Interviewer: The target is a DUF2845 domain-containing protein from an unclassified Pseudomonas: MSLIILMALTALSAQASMRCENGIASEGDSTEQVLRKCGAPASRKQTGMIEDRRVLDRRKFIGTEEWVYVPRGGMYQHLIFEGSKLVRILSHR

The starting binder is an antibody Fv: VH: QVHLEESGGGLVKPGGSLRLSCVASGFTFSSYDMSWIRQAPGKGLEWLSYIFKKGGDTSNADSMKGRFTISRDNARSSLYLQVHSLRVEDTAVYYCARDYFHAYSDDDYFDHWGQGTLVTVSS VL: QSALTQPPSASGTPGQRVTISCSGSSSNIESYYLHWYQQLPGTAPKLLIYSDDERPSGVPDRFSGSRSGTSASLAISGLRSEDEADYYCAAEEANSVATVFGTGTKVTVL

Modelled complex:
Amino acid sequence: MSLIILMALTALSAQASMRCENGIASEGDSTEQVLRKCGAPASRKQTGMIEDRRVLDRRKFIGTEEWVYVPRGGMYQHLIFEGSKLVRILSHR
Amino acid sequence: QVHLEESGGGLVKPGGSLRLSCVASGFTFSSYDMSWIRQAPGKGLEWLSYIFKKGGDTSNADSMKGRFTISRDNARSSLYLQVHSLRVEDTAVYYCARDYFHAYSDDDYFDHWGQGTLVTVSS
Amino acid sequence: QSALTQPPSASGTPGQRVTISCSGSSSNIESYYLHWYQQLPGTAPKLLIYSDDERPSGVPDRFSGSRSGTSASLAISGLRSEDEADYYCAAEEANSVATVFGTGTKVTVL
Repeated sequence: MSLIILMALTALSAQASMRCENGIASEGDSTEQVLRKCGAPASRKQTGMIEDRRVLDRRKFIGTEEWVYVPRGGMYQHLIFEGSKLVRILSHR
Repeated sequence: QVHLEESGGGLVKPGGSLRLSCVASGFTFSSYDMSWIRQAPGKGLEWLSYIFKKGGDTSNADSMKGRFTISRDNARSSLYLQVHSLRVEDTAVYYCARDYFHAYSDDDYFDHWGQGTLVTVSS
Repeated sequence: QSALTQPPSASGTPGQRVTISCSGSSSNIESYYLHWYQQLPGTAPKLLIYSDDERPSGVPDRFSGSRSGTSASLAISGLRSEDEADYYCAAEEANSVATVFGTGTKVTVL
């Protein structure tokens, strides 16, 4: 139990990030911040809707987006947004 | 002639705090990202923390999150690492390094290093 | 964060060729450039090879690097006593600004 709790804490401290020309795109950044730091992605698309858990009215929804960055010599970076907030970065070749 | 000089190390008890400094000269400090790397005695190199050339954006290794705070003062060409809650395993030489990054090639490396400052954590 | 794997030691006599391997993964060496640092006894590391196979000014051409798949190699030809040092590979790790260093190889000149 305590080791699992410690692993959850390390997972929270393992906030994903991506180095860009004008800063680090990190979980919690807005779409405007990511554009300013990293420029326009190679693609961006709406991927769905999720329930906005910050409000008591469970019928409120926010959009989800995926942005893809394609740096030369590196990995594709997929940035997942909920509303305008970056919540996850995934990498693949 | 790029020069980086660390200071602020020393002997400290477990649970203590230190502020490490790195003074840069021979280049435009505000044009470069910077990192801290450490090396425990007889051990290898471990990246600790990164700061963007203009400040604001930082990243820490997972093992250091919450205990280390990197900052910079570009007007004084100085880099800092504030370390709290020191443990015996934090005993190491701490290096500052100039962090070269090119977004087009997605490549980064440490092209210049300071001489290091020793932190010894012992009861 | 995981370390890149290097042999703990390598040795040779003056004039010989010594190679040092560096093994990683698809999230680092296979996807990103690989760098090498030299650490002479009692000194700070210095950049030896960058971007797989490039030498900074002042590094002799008897040092060379290569990368293929999830592995990299540093070669020292014409080994000299001043090459006795620790050698570390390093690469970026995916999803992070972190650098991952190798475990280090001590080169001894016999």

Where do they meet?

Designer: Around the target's Ser17 to Ile24, with Lys37 and a patch including Arg72, Met75 and Arg93. Binder residues carry H: or L: for heavy or light chain, target residues have no prefix, and each chain is numbered sequentially. All structures and binding changes here are computed predictions, not observations.

Interviewer: H:Ser105 only grazes Arg72 and Gly73. If built, would H:S105L beat the starting design at binding?

Designer: Most likely, yes. The leucine forms a backbone-to-backbone hydrogen bond with Gly73, so it may help by settling the loop's shape. This candidate becomes the parent, the design that further swaps build on and are compared with.

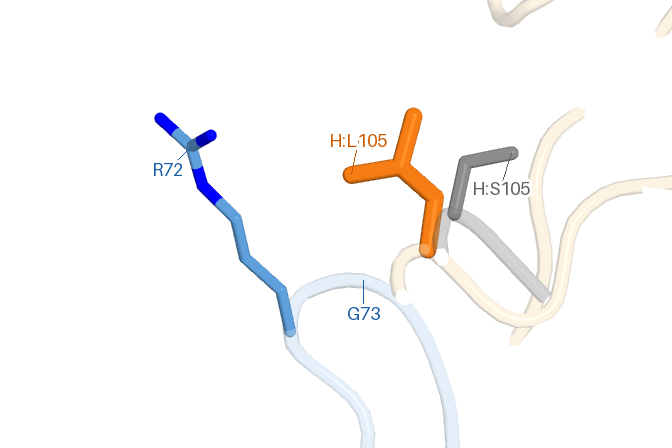
H:S105L is shown with the old side chain gray, the new one orange, and target Arg72 and Gly73 blue. In every panel, a dashed line is a polar contact in that particular model; some don't hold up in repeat predictions, and the text doesn't count them.

Interviewer: H:Phe101 rests against Arg19 and Cys20, while L:Asn95 hydrogen-bonds to Ser17 and Ser91. Would you expect H:F101Y with L:N95F to help engagement?

Designer: No, they should hinder it severely, and no reliable pose emerges. Phenylalanine cannot replace asparagine's side-chain hydrogen bonding, but either swap could be responsible.

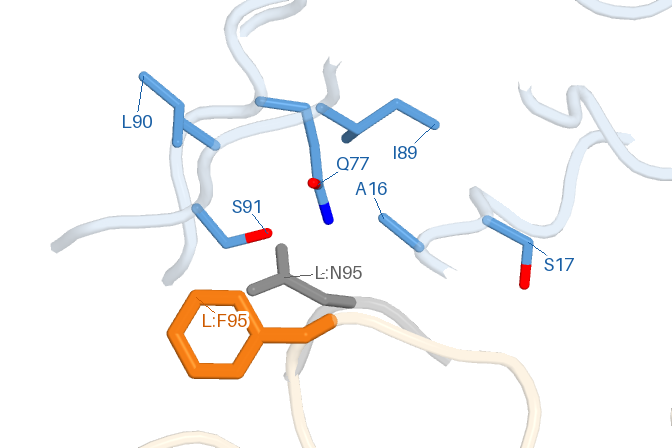
L:N95F is shown with target Ser17, Ile89 and Ser91.

Interviewer: H:Tyr104 lies against Arg72 and bonds to its backbone, and L:Val97 contacts Arg19 and Ile24. Is H:Y104N with L:V97I worse at binding than the parent?

Designer: Yes, it is predicted to be worse. Isoleucine adds Met18, but asparagine hardly reaches Arg72. That loss may outweigh the gain, though the effects aren't separated.

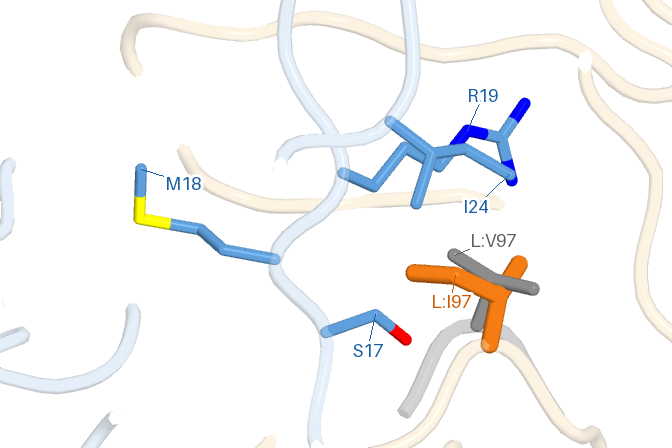
L:V97I is shown with target Met18, Arg19 and Ile24.

Interviewer: H:Asp108 forms a salt bridge with Arg19. True or false: H:D108Y would favor binding.

Designer: False; predicted binding is about the same, so the parent stays. Tyrosine still leans on Arg19, suggesting that this particular charge pair is replaceable.

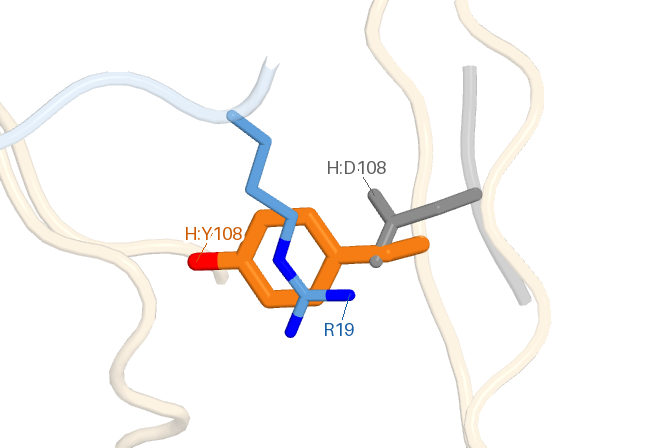
H:D108Y is shown with target Arg19.

Interviewer: H:Tyr104 still holds Arg72, and L:Ser31 touches Met75 and Arg93. Would a candidate with H:Y104E and L:S31D outbind the parent?

Designer: Most likely, yes, and both carry forward. The pose shifts: L:Asp31 adds a backbone hydrogen bond with Arg93, H:Glu104 skims Gly73 and Gly74, and framework H:Trp47 meets Ala14. Negative charge plausibly suits this arginine-bearing patch, though neither swap earns sole credit.

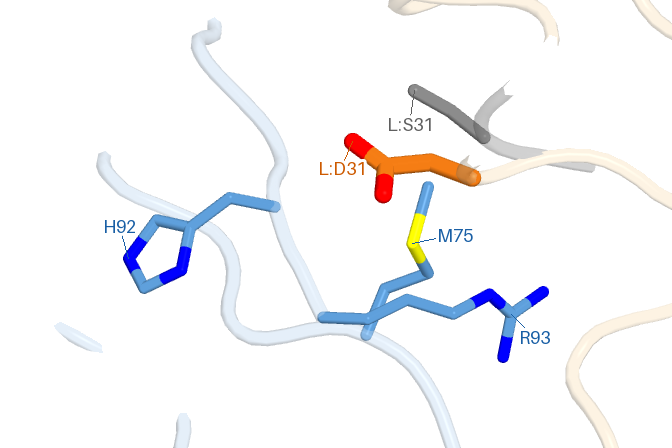
L:S31D is shown near target Met75 and Arg93, with the old binder laid onto the new pose.

Interviewer: H:Asp57 pairs with Lys37 and bonds to Ile24's backbone, H:Ser59 brushes Ala14 and Gln15, and L:Ala94 has no stable contact. Should H:D57I, H:S59R and L:A94V together help engagement?

Designer: No, they should hinder it greatly. There is no dependable pose to inspect. Removing Lys37's partner while adding positive charge nearby is one possible cause.

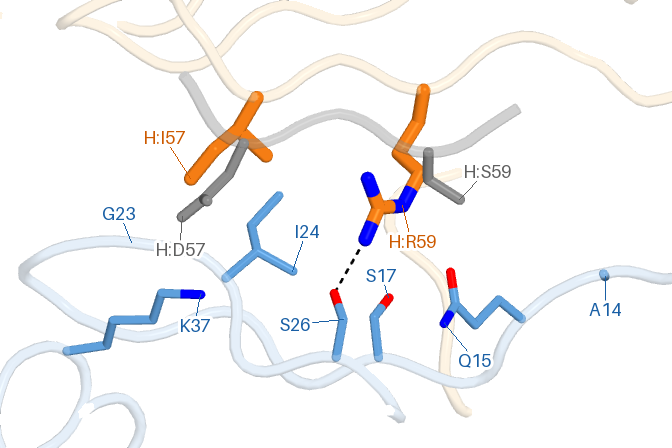
H:D57I and H:S59R are shown with target Ala14, Gln15, Ile24 and Lys37.

Interviewer: L:Val97 now has a backbone hydrogen bond with Ser17, besides touching Arg19 and Ile24. Does L:V97P bind worse than the parent?

Designer: Yes, far worse in the prediction. The pose shifts, and proline keeps only Arg19. It has no backbone amide hydrogen and restricts the loop, which probably suits this strand poorly.

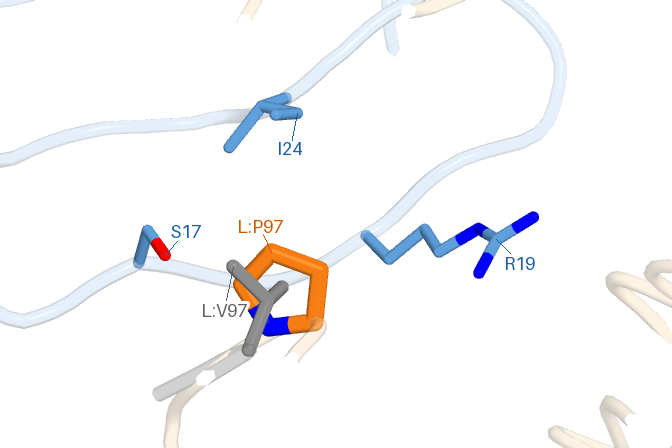
L:V97P is shown with target Ser17, Arg19 and Ile24.

Interviewer: H:Lys53 scarcely reaches Glu21. True or false: H:K53R would favor binding.

Designer: True, as modelled, and it joins the parent. Arginine hydrogen-bonds to Glu21's backbone. The charge is unchanged, so its reach and extra hydrogen-bond donors are the likely advantage.

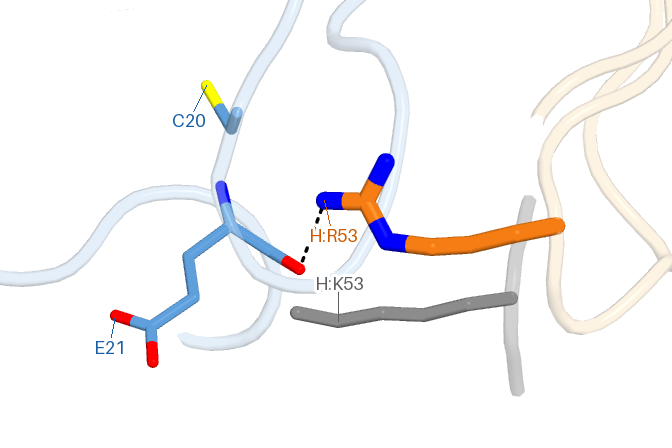
H:K53R is shown with target Cys20 and Glu21.

Interviewer: H:Phe52 covers Asn22 and Gly23, H:Asp106 contacts Gly74 and Met75, and L:Tyr33 grazes Arg93. Would combining H:F52N, H:D106S and L:Y33F beat the parent?

Designer: Probably not; it should fall far short. No trustworthy pose results. Losing the ring over Gly23 could matter, but this candidate cannot single it out.

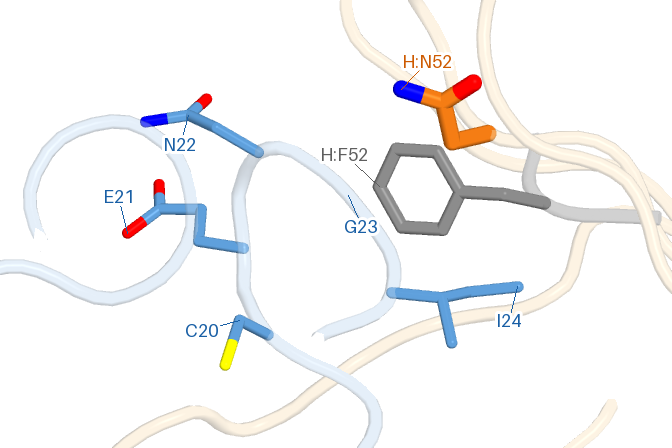
H:F52N is shown with target Asn22 and Gly23.

Interviewer: L:Ala94 makes no lasting contact. Would you expect L:A94L to help engagement?

Designer: No, predicted engagement seems unaffected, and the parent stands. Leucine reaches Met75 and Ser91, and L:Glu92 pairs with Arg19, but H:Glu104, H:Leu105 and H:Asp106 lose contacts. The changes may cancel.

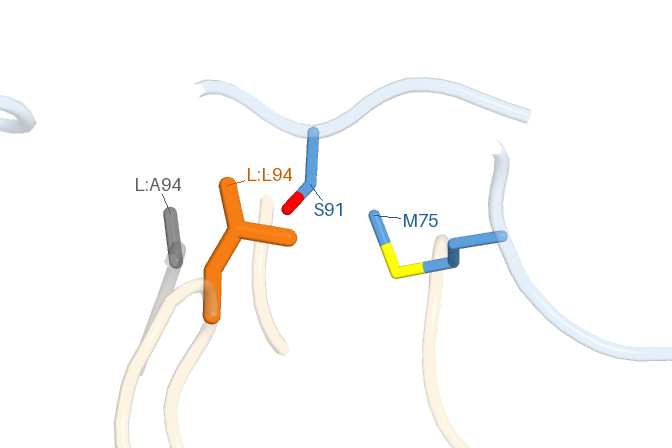
L:A94L is shown with target Met75 and Ser91.

Interviewer: H:Asp108 retains its salt bridge with Arg19. Is H:D108G worse at binding than the parent?

Designer: No, it is predicted to be better, and it is kept. Glycine hardly contacts Arg19, but L:Glu92 takes up a salt bridge there, and L:Asn95 bonds to Ile89's backbone. Since tyrosine made no difference, the benefit may come from room or flexibility more than from removing charge.

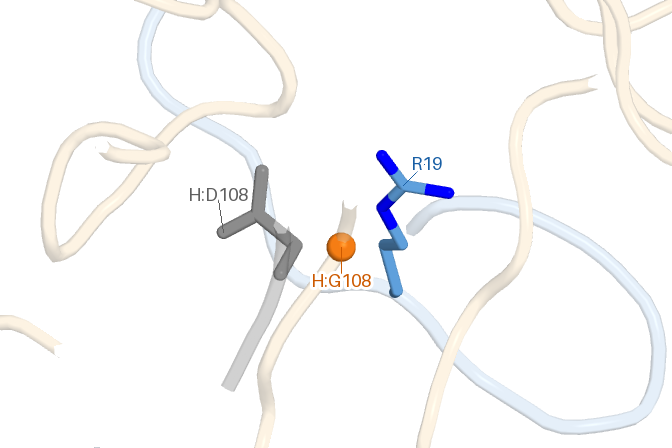
H:D108G is shown with target Arg19.

Interviewer: H:Ala103 has no stable contact, L:Tyr32 brushes Met7 and Arg93, and L:Ala94 now touches Met75 and bonds with Ser91. True or false: H:A103L, L:Y32L and L:A94L together would favor binding.

Designer: True, by prediction, and all three are kept. H:Leu103 lies against Arg72, L:Leu94 meets Met75 and Ser91, and L:Leu32 has no consistent partner. L:Asp31 gains a salt bridge with Arg93. Added nonpolar packing may help, but the credit is unresolved, and L:A94L alone was neutral in an earlier parent.

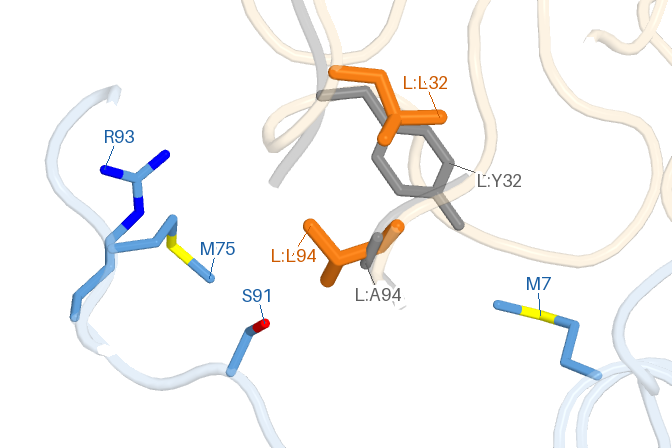
L:A94L and L:Y32L are shown with target Met7, Met75, Ser91 and Arg93.

Interviewer: H:Phe52 now spans Glu21, Asn22 and Gly23. If built, would H:F52L outbind the parent?

Designer: Probably not; it should be much weaker. Leucine keeps Asn22 and Gly23 but loses Glu21. H:Arg53's hydrogen bond and framework contacts with Ser13 and Ala14 also go. A flat ring probably fits this turn better than a branched chain.

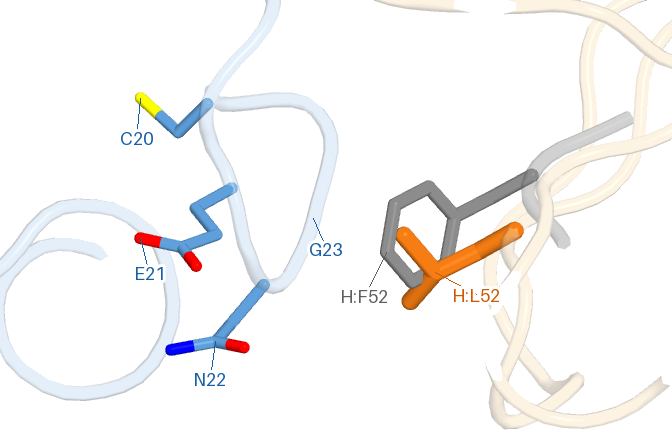
H:F52L is shown with target Glu21, Asn22 and Gly23.

Interviewer: H:Asp57 engages Ile24 and Lys37, and L:Asp31 engages Met75 and Arg93. Should H:D57E with L:D31E help?

Designer: No, the pair should hinder binding. Both salt bridges survive, yet framework contacts with Ser13 and Ala14 are lost. Extra length at one or both positions may nudge the binder out of place.

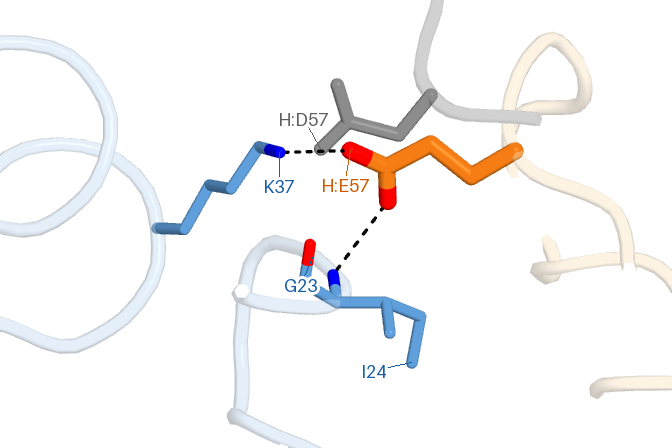
H:D57E is shown with target Gly23, Ile24 and Lys37.

Interviewer: With H:Phe52 lying across Glu21 to Gly23, is H:F52Y worse at binding than the parent?

Designer: No, it is computed to be about equivalent, so phenylalanine stays. Tyrosine covers Asn22 and Gly23 and hydrogen-bonds to Asn22's backbone. The ring seems to be what counts, with no net gain from the hydroxyl.

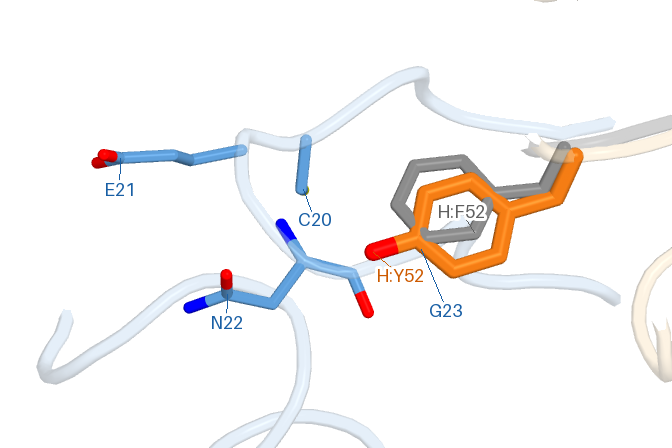
H:F52Y is shown with target Glu21, Asn22 and Gly23.

Interviewer: Take H:Phe52 on that same turn. True or false: H:F52A would favor binding.

Designer: False; it is expected to disfavor binding strongly. Alanine only skims Asn22 and Gly23, the pose shifts, and framework contacts go. H:Arg53 gains a salt bridge with Glu21, which apparently cannot make up for the ring.

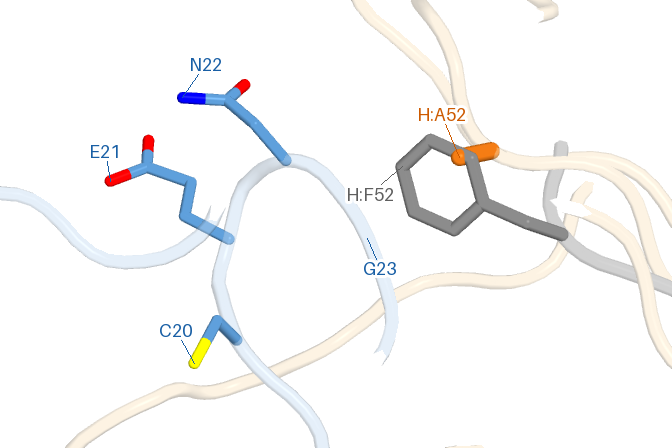
H:F52A is shown with target Glu21, Asn22 and Gly23.

Interviewer: L:Asn28 has no regular target contact. Would L:N28K beat the parent?

Designer: Probably not; they should be even, and the swap is left out. Lysine finds no stable partner either, presumably because the position lies outside the interface.

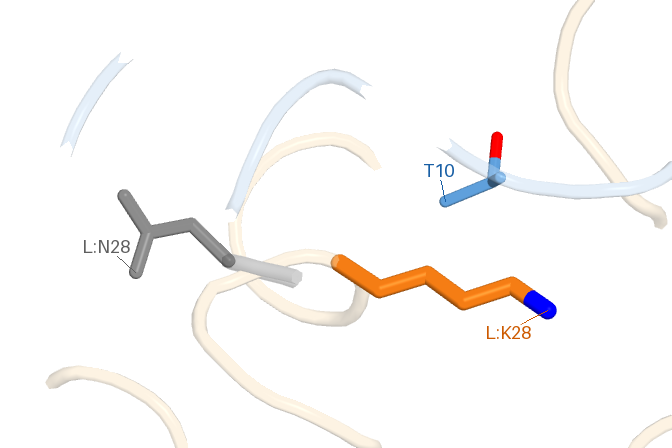
L:N28K is shown with target Thr10.

Interviewer: Which design is best overall?

Designer: The one carrying H:K53R, H:A103L, H:Y104E, H:S105L, H:D108G, L:S31D, L:Y32L and L:A94L. It is predicted to bind far better than the start, with a confidently modelled interface. Its sequence is: VH: QVHLEESGGGLVKPGGSLRLSCVASGFTFSSYDMSWIRQAPGKGLEWLSYIFRKGGDTSNADSMKGRFTISRDNARSSLYLQVHSLRVEDTAVYYCARDYFHLELDDGYFDHWGQGTLVTVSS VL: QSALTQPPSASGTPGQRVTISCSGSSSNIEDLYLHWYQQLPGTAPKLLIYSDDERPSGVPDRFSGSRSGTSASLAISGLRSEDEADYYCAAEELNSVATVFGTGTKVTVL

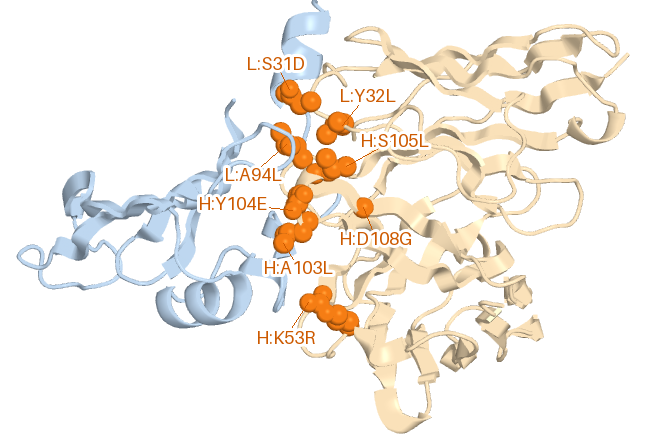
The final complex shows the target pale blue, the binder pale orange, and side chains that differ from the start as orange spheres.

Interviewer: What does this target want from a binder?

Designer: The predictions favor an aromatic ring at H:52 over Asn22 and Gly23, with H:Arg53 reaching Glu21's backbone. They surround Arg19 with the acids H:Asp33, H:Asp99 and L:Glu92 and with packing from H:Tyr50, H:Phe101 and L:Val97, while preferring glycine at H:108. Short acids at H:57 and L:31 meet Lys37 and Arg93, and L:Asn95 hydrogen-bonds to Ser17 and Ser91. Leucine is favored at H:105, whereas H:Leu103, H:Glu104, L:Asp31, L:Leu32 and L:Leu94 improve the design only as parts of combinations.

The predictions argue against leucine or alanine at H:52 and proline at L:97. Less certainly, because those swaps come in groups, they discourage nonpolar replacements for H:Asp57 or L:Asn95 and longer acids facing Lys37 and Arg93.